# Fitting a helical minibinder to a DUF6265 domain

The surface this binder covers, on a DUF6265 domain-containing protein from Bacteroidota, is a set of strands bordered by loops, with aromatic, polar and acidic side chains close together. The binder has 90 residues and meets it mainly through its second and third helices. All structures and binding effects here are computed; none has been measured.

Target: MNRFNTFFTLLLIAAATVSCQTPFRHNSALETLAPIEGVWEATGNTIFYEQWKLTPDSGYVGYAYSINNGTDTMFSEKLRIAQVDDSVYYQAIVHRQNQGRRVSFALVEYNKNHWVFENPAHDYPNRITYRIDENNRLYTRVENMEGKKVIEFSFRKINQ

Starting binder: MGEEFEKAISELIEALKRMIAESSNDIFRRQAGIALQLVYFIKNAGDDKEKKLEILEHAYEFVDFSQDIFGEPFEDLFDYLDELEEKINQ

Predicted structure:
Amino acid sequence: MNRFNTFFTLLLIAAATVSCQTPFRHNSALETLAPIEGVWEATGNTIFYEQWKLTPDSGYVGYAYSINNGTDTMFSEKLRIAQVDDSVYYQAIVHRQNQGRRVSFALVEYNKNHWVFENPAHDYPNRITYRIDENNRLYTRVENMEGKKVIEFSFRKINQ
Amino acid sequence: MGEEFEKAISELIEALKRMIAESSNDIFRRQAGIALQLVYFIKNAGDDKEKKLEILEHAYEFVDFSQDIFGEPFEDLFDYLDELEEKINQ
Repeated sequence: MNRFNTFFTLLLIAAATVSCQTPFRHNSALETLAPIEGVWEATGNTIFYEQWKLTPDSGYVGYAYSINNGTDTMFSEKLRIAQVDDSVYYQAIVHRQNQGRRVSFALVEYNKNHWVFENPAHDYPNRITYRIDENNRLYTRVENMEGKKVIEFSFRKINQ
Repeated sequence: MGEEFEKAISELIEALKRMIAESSNDIFRRQAGIALQLVYFIKNAGDDKEKKLEILEHAYEFVDFSQDIFGEPFEDLFDYLDELEEKINQ
């Protein structure tokens, strides 16, 4: 009797089962994003904010917004950066008629102060870039896949 | 400012609100929201005509930039801005 063949067969079945249920590993790109946490005020002639907060799952929840007269929101957008399966995604959530719609952009390039998110299938934008310089200035850029139709914002971090 | 100014600026505000409500594109909504804020800055400048015109020039530049990306309905806003300018100068 060939015990090795029987054991190998059982291991293959067990391995396939374990592989289907294996939890995804934490993507360390999430920790590189820590500098985005805080309240960021756009520079220029408008009152526009991005706010980011670390969540317990090591992701981030964000808000992009402006207000008029201190009480009325002119627009607001809920944002998220989170791991889904093996990848990190930037997500824009637009609420319409009590429904959330989500557009996701995969993190395709990053380092300690620069992050590029892409969705080639989206109409516009296709690429979103966040960069923080040594003076704690945040720069954001959106564009199409050709690197055109560029919109850029710059922000300073406001004290708490 | 007069009754015609209030009508002109109210029509522009409503056009921008409609643009925001009807779009599912977050960048489009952001640009429309910033334009709406600039229009509220014009409204909130009180009777300071020179301040209103200064802010309006920024609004023209911003709308021109946004229509280069999105086309209509940002392009349609120029008629509203032209009317507003006329009423500010009256």

Each variant carries one substitution in the binder and is compared with the reference, the best design up to that point.

## The second helix and the end of the third

What effect does Gln37Asn have on affinity for the target?

Prediction: affinity increases. In the second helix, Gln37 packs against the target's Thr46, Ile47 and Met74 and hydrogen-bonds to the backbone of Ile47 and Ile67. Asparagine keeps the Ile67 bond and Met74 contact and bonds to the target's Ser66 and Asn68, while the binder's Ile34 gains contact with target Phe48. The shorter amide seems to suit this polar strand. This variant becomes the reference.

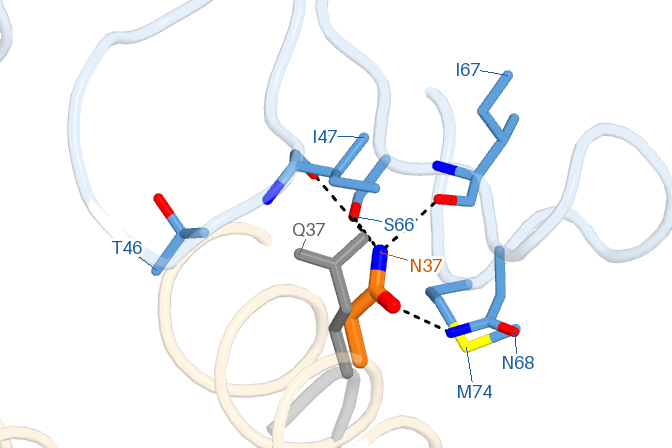
Gln37Asn near the target's Ser66, Ile67 and Asn68, with the old side chain gray, the new one orange and target residues blue. In every panel, a dashed line is a polar contact in that particular model; the text follows the consensus of the predictions, so the two can differ.

How does the Ile34Gln variant bind compared with the reference?

Prediction: far more weakly. Ile34, a turn earlier in that helix, rests on the target's Thr46, Phe48 and Phe153. Glutamine reaches all three and even hydrogen-bonds to Thr46, but the binder's Asn37 loses its bonds to target Ile67 and Asn68. One new bond probably cannot pay for burying a polar group against aromatic rings.

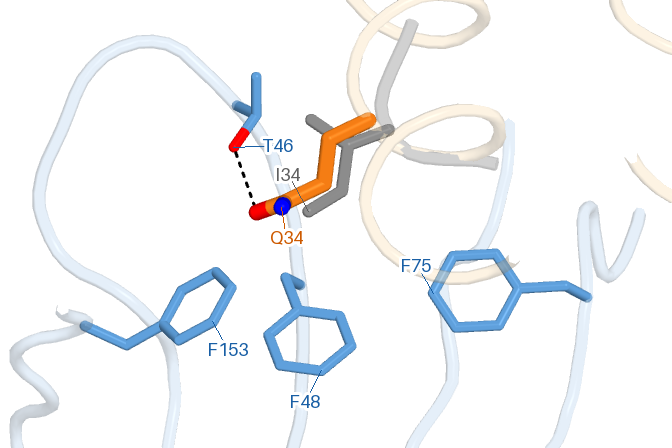
Ile34Gln beside the target's Thr46, Phe48 and Phe153.

Is Arg29Glu favourable or unfavourable for binding?

Prediction: strongly unfavourable. Early in the second helix, Arg29 forms a salt bridge with the target's Glu77. With glutamate there, the complex cannot be modelled reliably, so the new contacts are unknown. Repulsion between the two acids is a plausible cause.

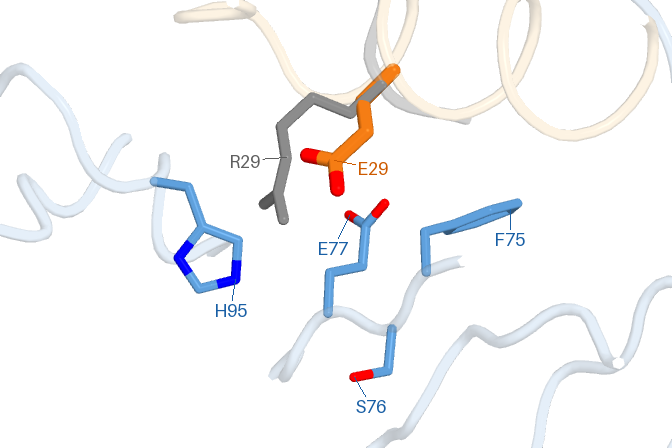
Arg29Glu near the target's Glu77.

True or false: does Leu36Ala make this a weaker binder?

Prediction: true, it becomes weaker. Leu36, in the second helix, lies against the target's Met74, which alanine hardly reaches. The binder's Asn37 also loses touch with Met74, and both it and Asn44 lose hydrogen bonds to target Asn68. Leucine's bulk may steady this whole neighbourhood.

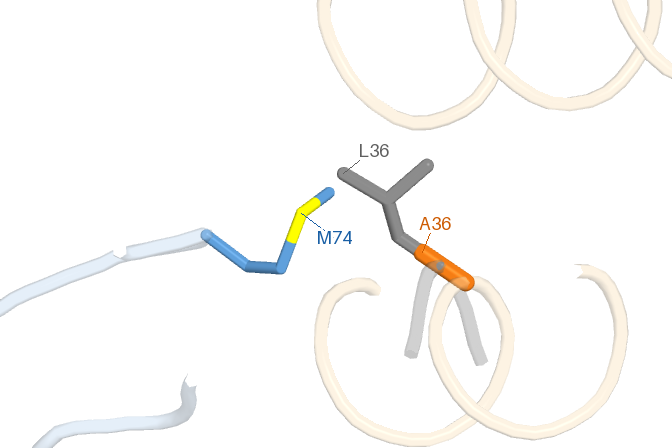
Leu36Ala beside the target's Met74.

Suppose Phe70Tyr is introduced. Does binding drop?

Prediction: yes, steeply. Phe70, in the third helix, leans on the target's loop residue Tyr124. Tyrosine adds only a hydroxyl, yet the variant has no dependable placement on the target. The site may lack room or a partner for that group, though no contacts are available to show it.

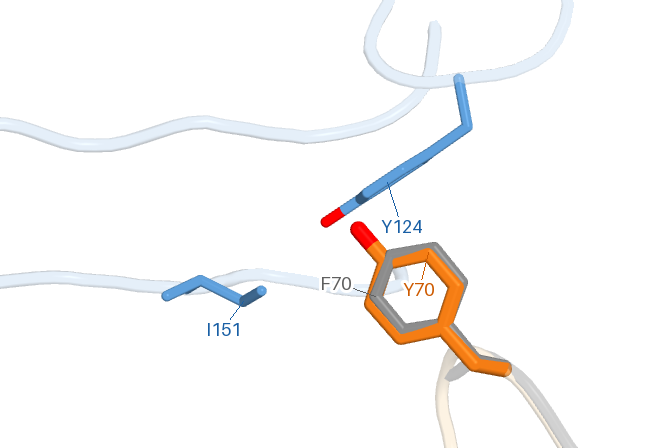
Phe70Tyr, laid onto the reference's pose, with the target's Tyr124 and Ile151.

How would you describe the impact of Tyr40Asn on binding?

Prediction: very negative, most likely. Tyr40, late in the second helix, covers the target's Asn68 and Met74. Asparagine offers much less surface, which could account for the loss, but the variant's position on the target is too uncertain to read contacts from.

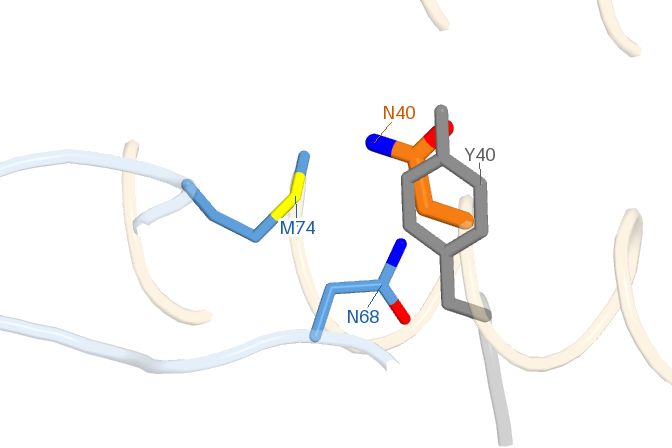
Tyr40Asn near the target's Asn68 and Met74.

## The third helix and the central contacts

What does Phe65Leu do to affinity?

Prediction: affinity increases. Phe65, in the third helix, packs against the target's Ile151, whereas leucine merely grazes Val150. Elsewhere, the binder's Phe62 meets target Thr46, and its Arg30 takes over the Glu77 salt bridge from Arg29, though a few other contacts disappear. Leucine's own contacts do not explain the gain; perhaps the smaller side chain lets the helices settle differently. The reference now carries Asn37 and Leu65.

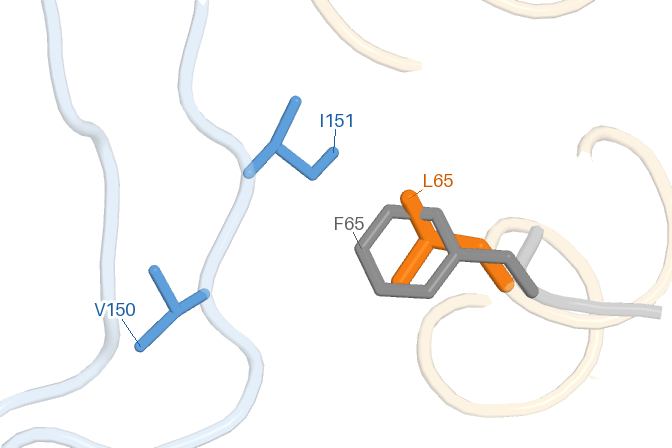
Phe65Leu beside the target's Val150 and Ile151.

Compared with this reference, how does the Asn37Phe variant bind?

Prediction: much more weakly. Asn37 hydrogen-bonds to the target's Ser66 and Ile67 backbone. Phenylalanine lies against the target's Ile47, Ile67, Asn68 and Met74 but can make neither bond. Hydrophobic surface appears a poor replacement where polar groups need partners.

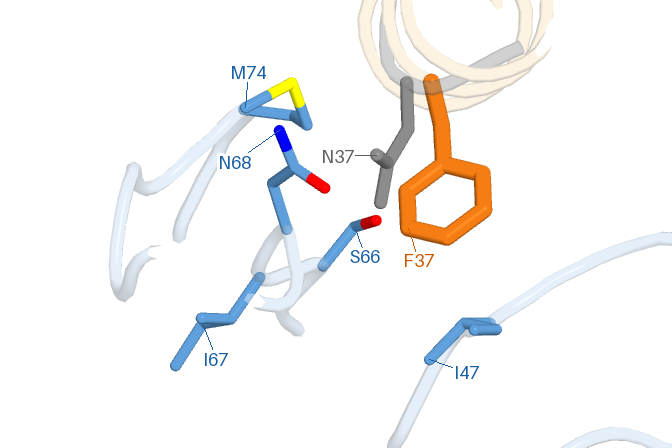
Asn37Phe among the target's Ile47, Ser66, Ile67, Asn68 and Met74.

Does Asn37Asp favour or disfavour binding?

Prediction: it strongly disfavours it. Aspartate, nearly identical in shape, bonds to the target's Ser66 and Asn68 but gives up the Ile67 backbone bond and the Met74 contact. The binder's Arg30 also loses its salt bridge to target Glu50. A carboxylate cannot donate hydrogen bonds and is costly to bury, so this site probably wants a short, neutral amide.

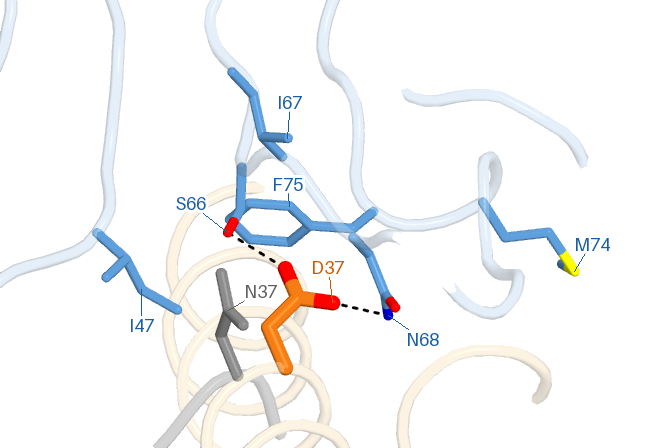
Asn37Asp near the target's Ser66, Ile67 and Asn68.

Is it true or false that Ile34Asn weakens binding?

Prediction: true, binding weakens. Of isoleucine's three target partners, asparagine keeps Thr46 and loses both Phe48 and Phe153. The binder's Asn37 also shifts its backbone bond from target Ile67 to Ile47. Together with the glutamine variant, this suggests that the aromatic patch prefers a hydrophobic partner.

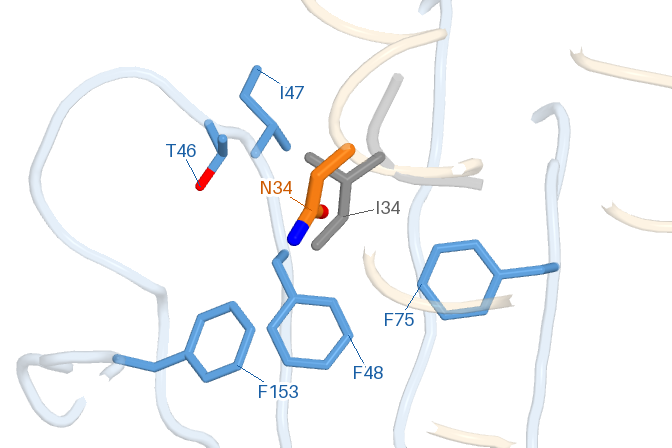
Ile34Asn with the target's Thr46, Phe48 and Phe153.

If Tyr40Asn is made again, now alongside Leu65, does binding fall?

Prediction: yes, sharply. This time the contacts can be read: tyrosine spans the target's Asn68 and Met74, while asparagine touches only Asn68. A new contact between the binder's Ile34 and target Phe75 does not compensate. As with Leu36, covering Met74 seems to matter.

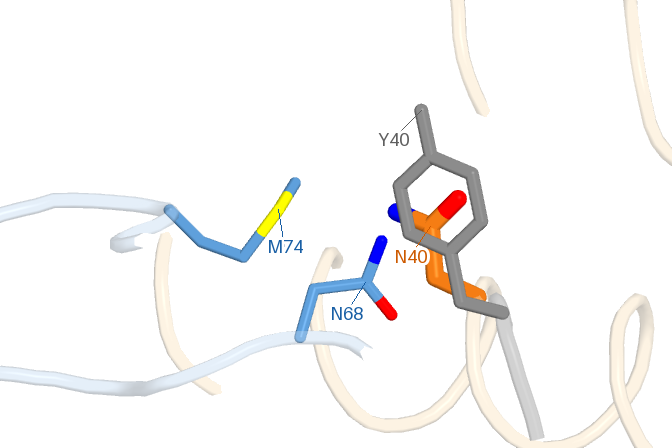
Tyr40Asn in the Leu65 design, beside the target's Asn68 and Met74.

## The bordering loops and the strands around Glu77

What impact does His58Tyr have on binding?

Prediction: negligible, most likely. His58, in the third helix, touches and hydrogen-bonds to the target's loop residue Asn45. Tyrosine keeps the contact without the bond, suggesting that this bond contributes little. Histidine stays in the reference.

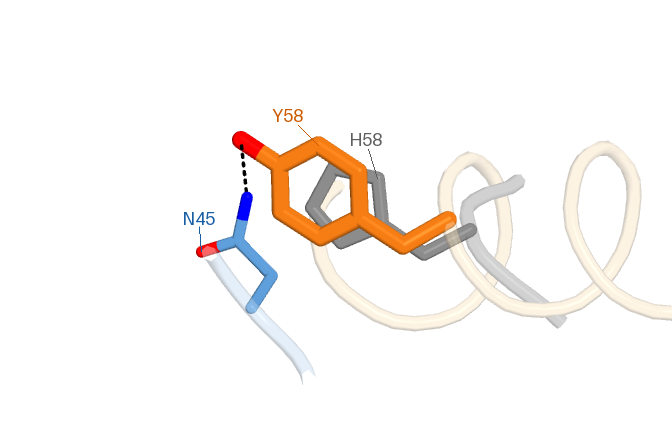
His58Tyr beside the target's Asn45.

How does Arg30Lys affect affinity?

Prediction: affinity decreases. Arg30, in the second helix, lies across the target's Phe48 and Phe75 and forms salt bridges with Glu50 and Glu77. Lysine keeps both rings and Glu50 and adds Phe153, but Glu77 passes to the binder's Arg29, and the binder's Phe62 leaves target Thr46. Keeping the positive charge is apparently not enough, though these exchanges offer no clear cause.

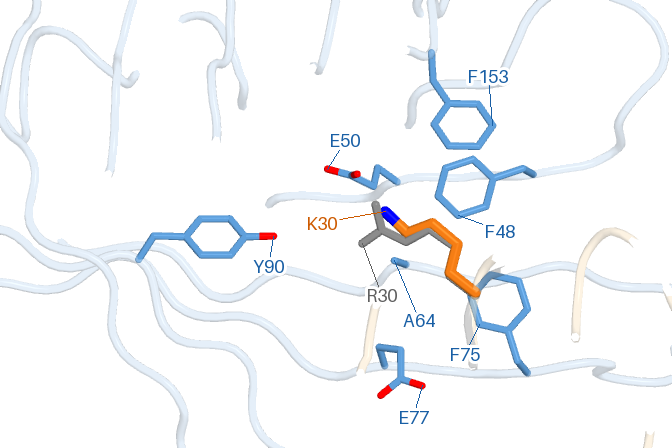
Arg30Lys among the target's Phe48, Glu50, Phe75 and Glu77.

How does the Asp26Asn variant compare with the reference in binding?

Prediction: it binds more tightly. At the start of the second helix, Asp26 touches the target's Ala92 and holds its negative charge close to Glu77. Asparagine keeps both contacts and adds target Val94. Removing the repulsion while preserving the shape is the likely benefit. Asn26 joins Asn37 and Leu65 in the reference.

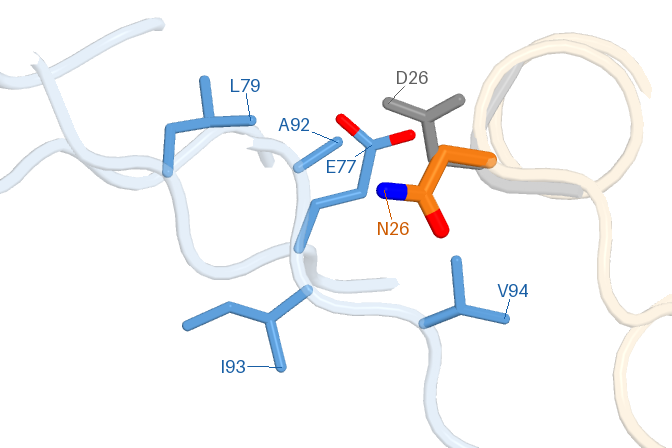
Asp26Asn near the target's Glu77, Ala92 and Val94.

Is Ile69Lys good or bad for binding?

Prediction: very bad. Ile69, in the third helix, nestles among the target's Tyr124, Lys149 and Ile151. Lysine trades Tyr124 for Val150 and brings a positive charge near Lys149. Lost aromatic packing and repulsion may both contribute.

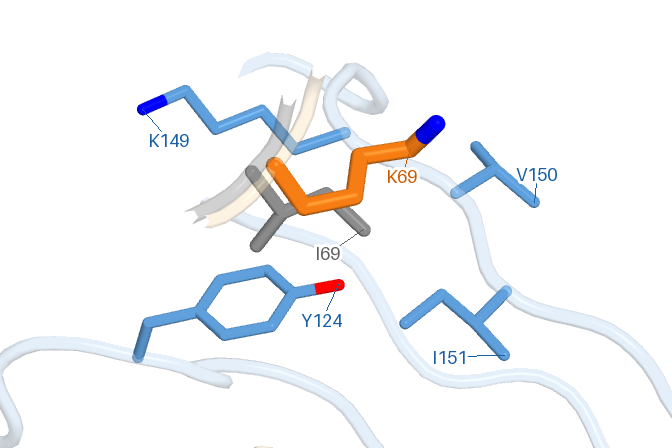
Ile69Lys with the target's Tyr124, Lys149, Val150 and Ile151.

True or false: does Arg30Thr leave the binder weaker?

Prediction: false; binding barely shifts. In this reference, Arg30 has one salt bridge, to the target's Glu77. Threonine loses it but still touches target Phe48 and Phe75, and the binder's Arg29 picks up Glu77. A charge at position 30 therefore seems dispensable here. Lysine, tried before Asn26 was present, prompts the same handover, so the contacts leave their different outcomes unexplained. Arginine is retained.

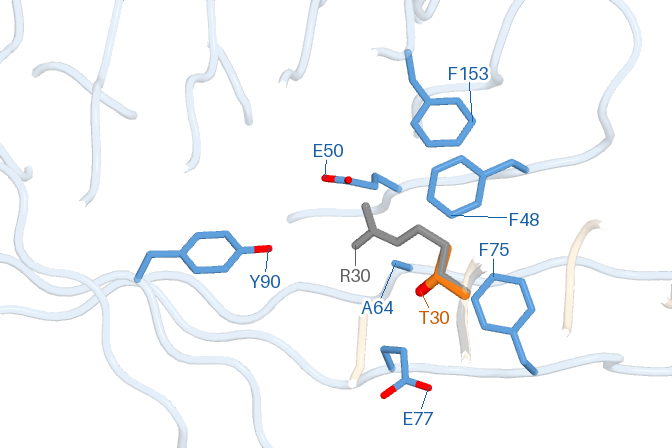
Arg30Thr near the target's Phe48, Phe75 and Glu77.

Suppose Gly33Glu is introduced. Does binding decline?

Prediction: yes, greatly. Gly33, midway along the second helix, only brushes the target's Ser66, Met74 and Phe75. Glutamate presses against Phe75, while the binder's Asn37 swaps its bond to target Ile67 for one to Ile47 and its Phe62 loses target Thr46. The helix probably sits too close here for a long, charged side chain.

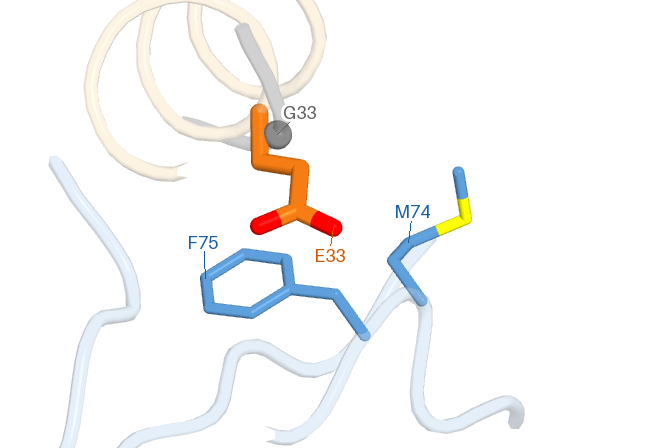
Gly33Glu beside the target's Met74 and Phe75.

## What this surface asks of a binder

The best design combines Gln37Asn, Phe65Leu and Asp26Asn. It is predicted to bind far better than the starting binder, and its interface is modelled with confidence.

Final binder: MGEEFEKAISELIEALKRMIAESSNNIFRRQAGIALNLVYFIKNAGDDKEKKLEILEHAYEFVDLSQDIFGEPFEDLFDYLDELEEKINQ

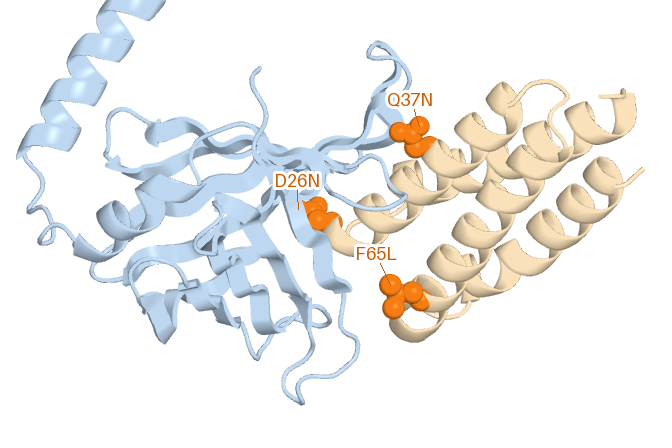
The whole final complex, with the target pale blue, the binder pale orange and the side chains that differ from the start as orange spheres.

The predictions favour a closely seated second helix, with hydrophobic Ile34 on the target's Phe48 and Phe153, and bulky Leu36 and Tyr40 over its Met74. Binder position 37 does best with a short, neutral amide bonding to the target's Ser66 and Ile67 backbone. Near the target's Glu77, they favour neutral Asn26 and keeping Arg29, while binder position 30 accepts arginine or threonine.

On the third helix, they favour Ile69 and Phe70 against the target's Tyr124, and leucine over phenylalanine at binder position 65; position 58 takes histidine or tyrosine. They argue against acids at binder positions 26, 29, 33 and 37, polar amides at 34, a ring at 37, small residues at 36 and 40, lysine at 30 or 69, and an added hydroxyl at 70.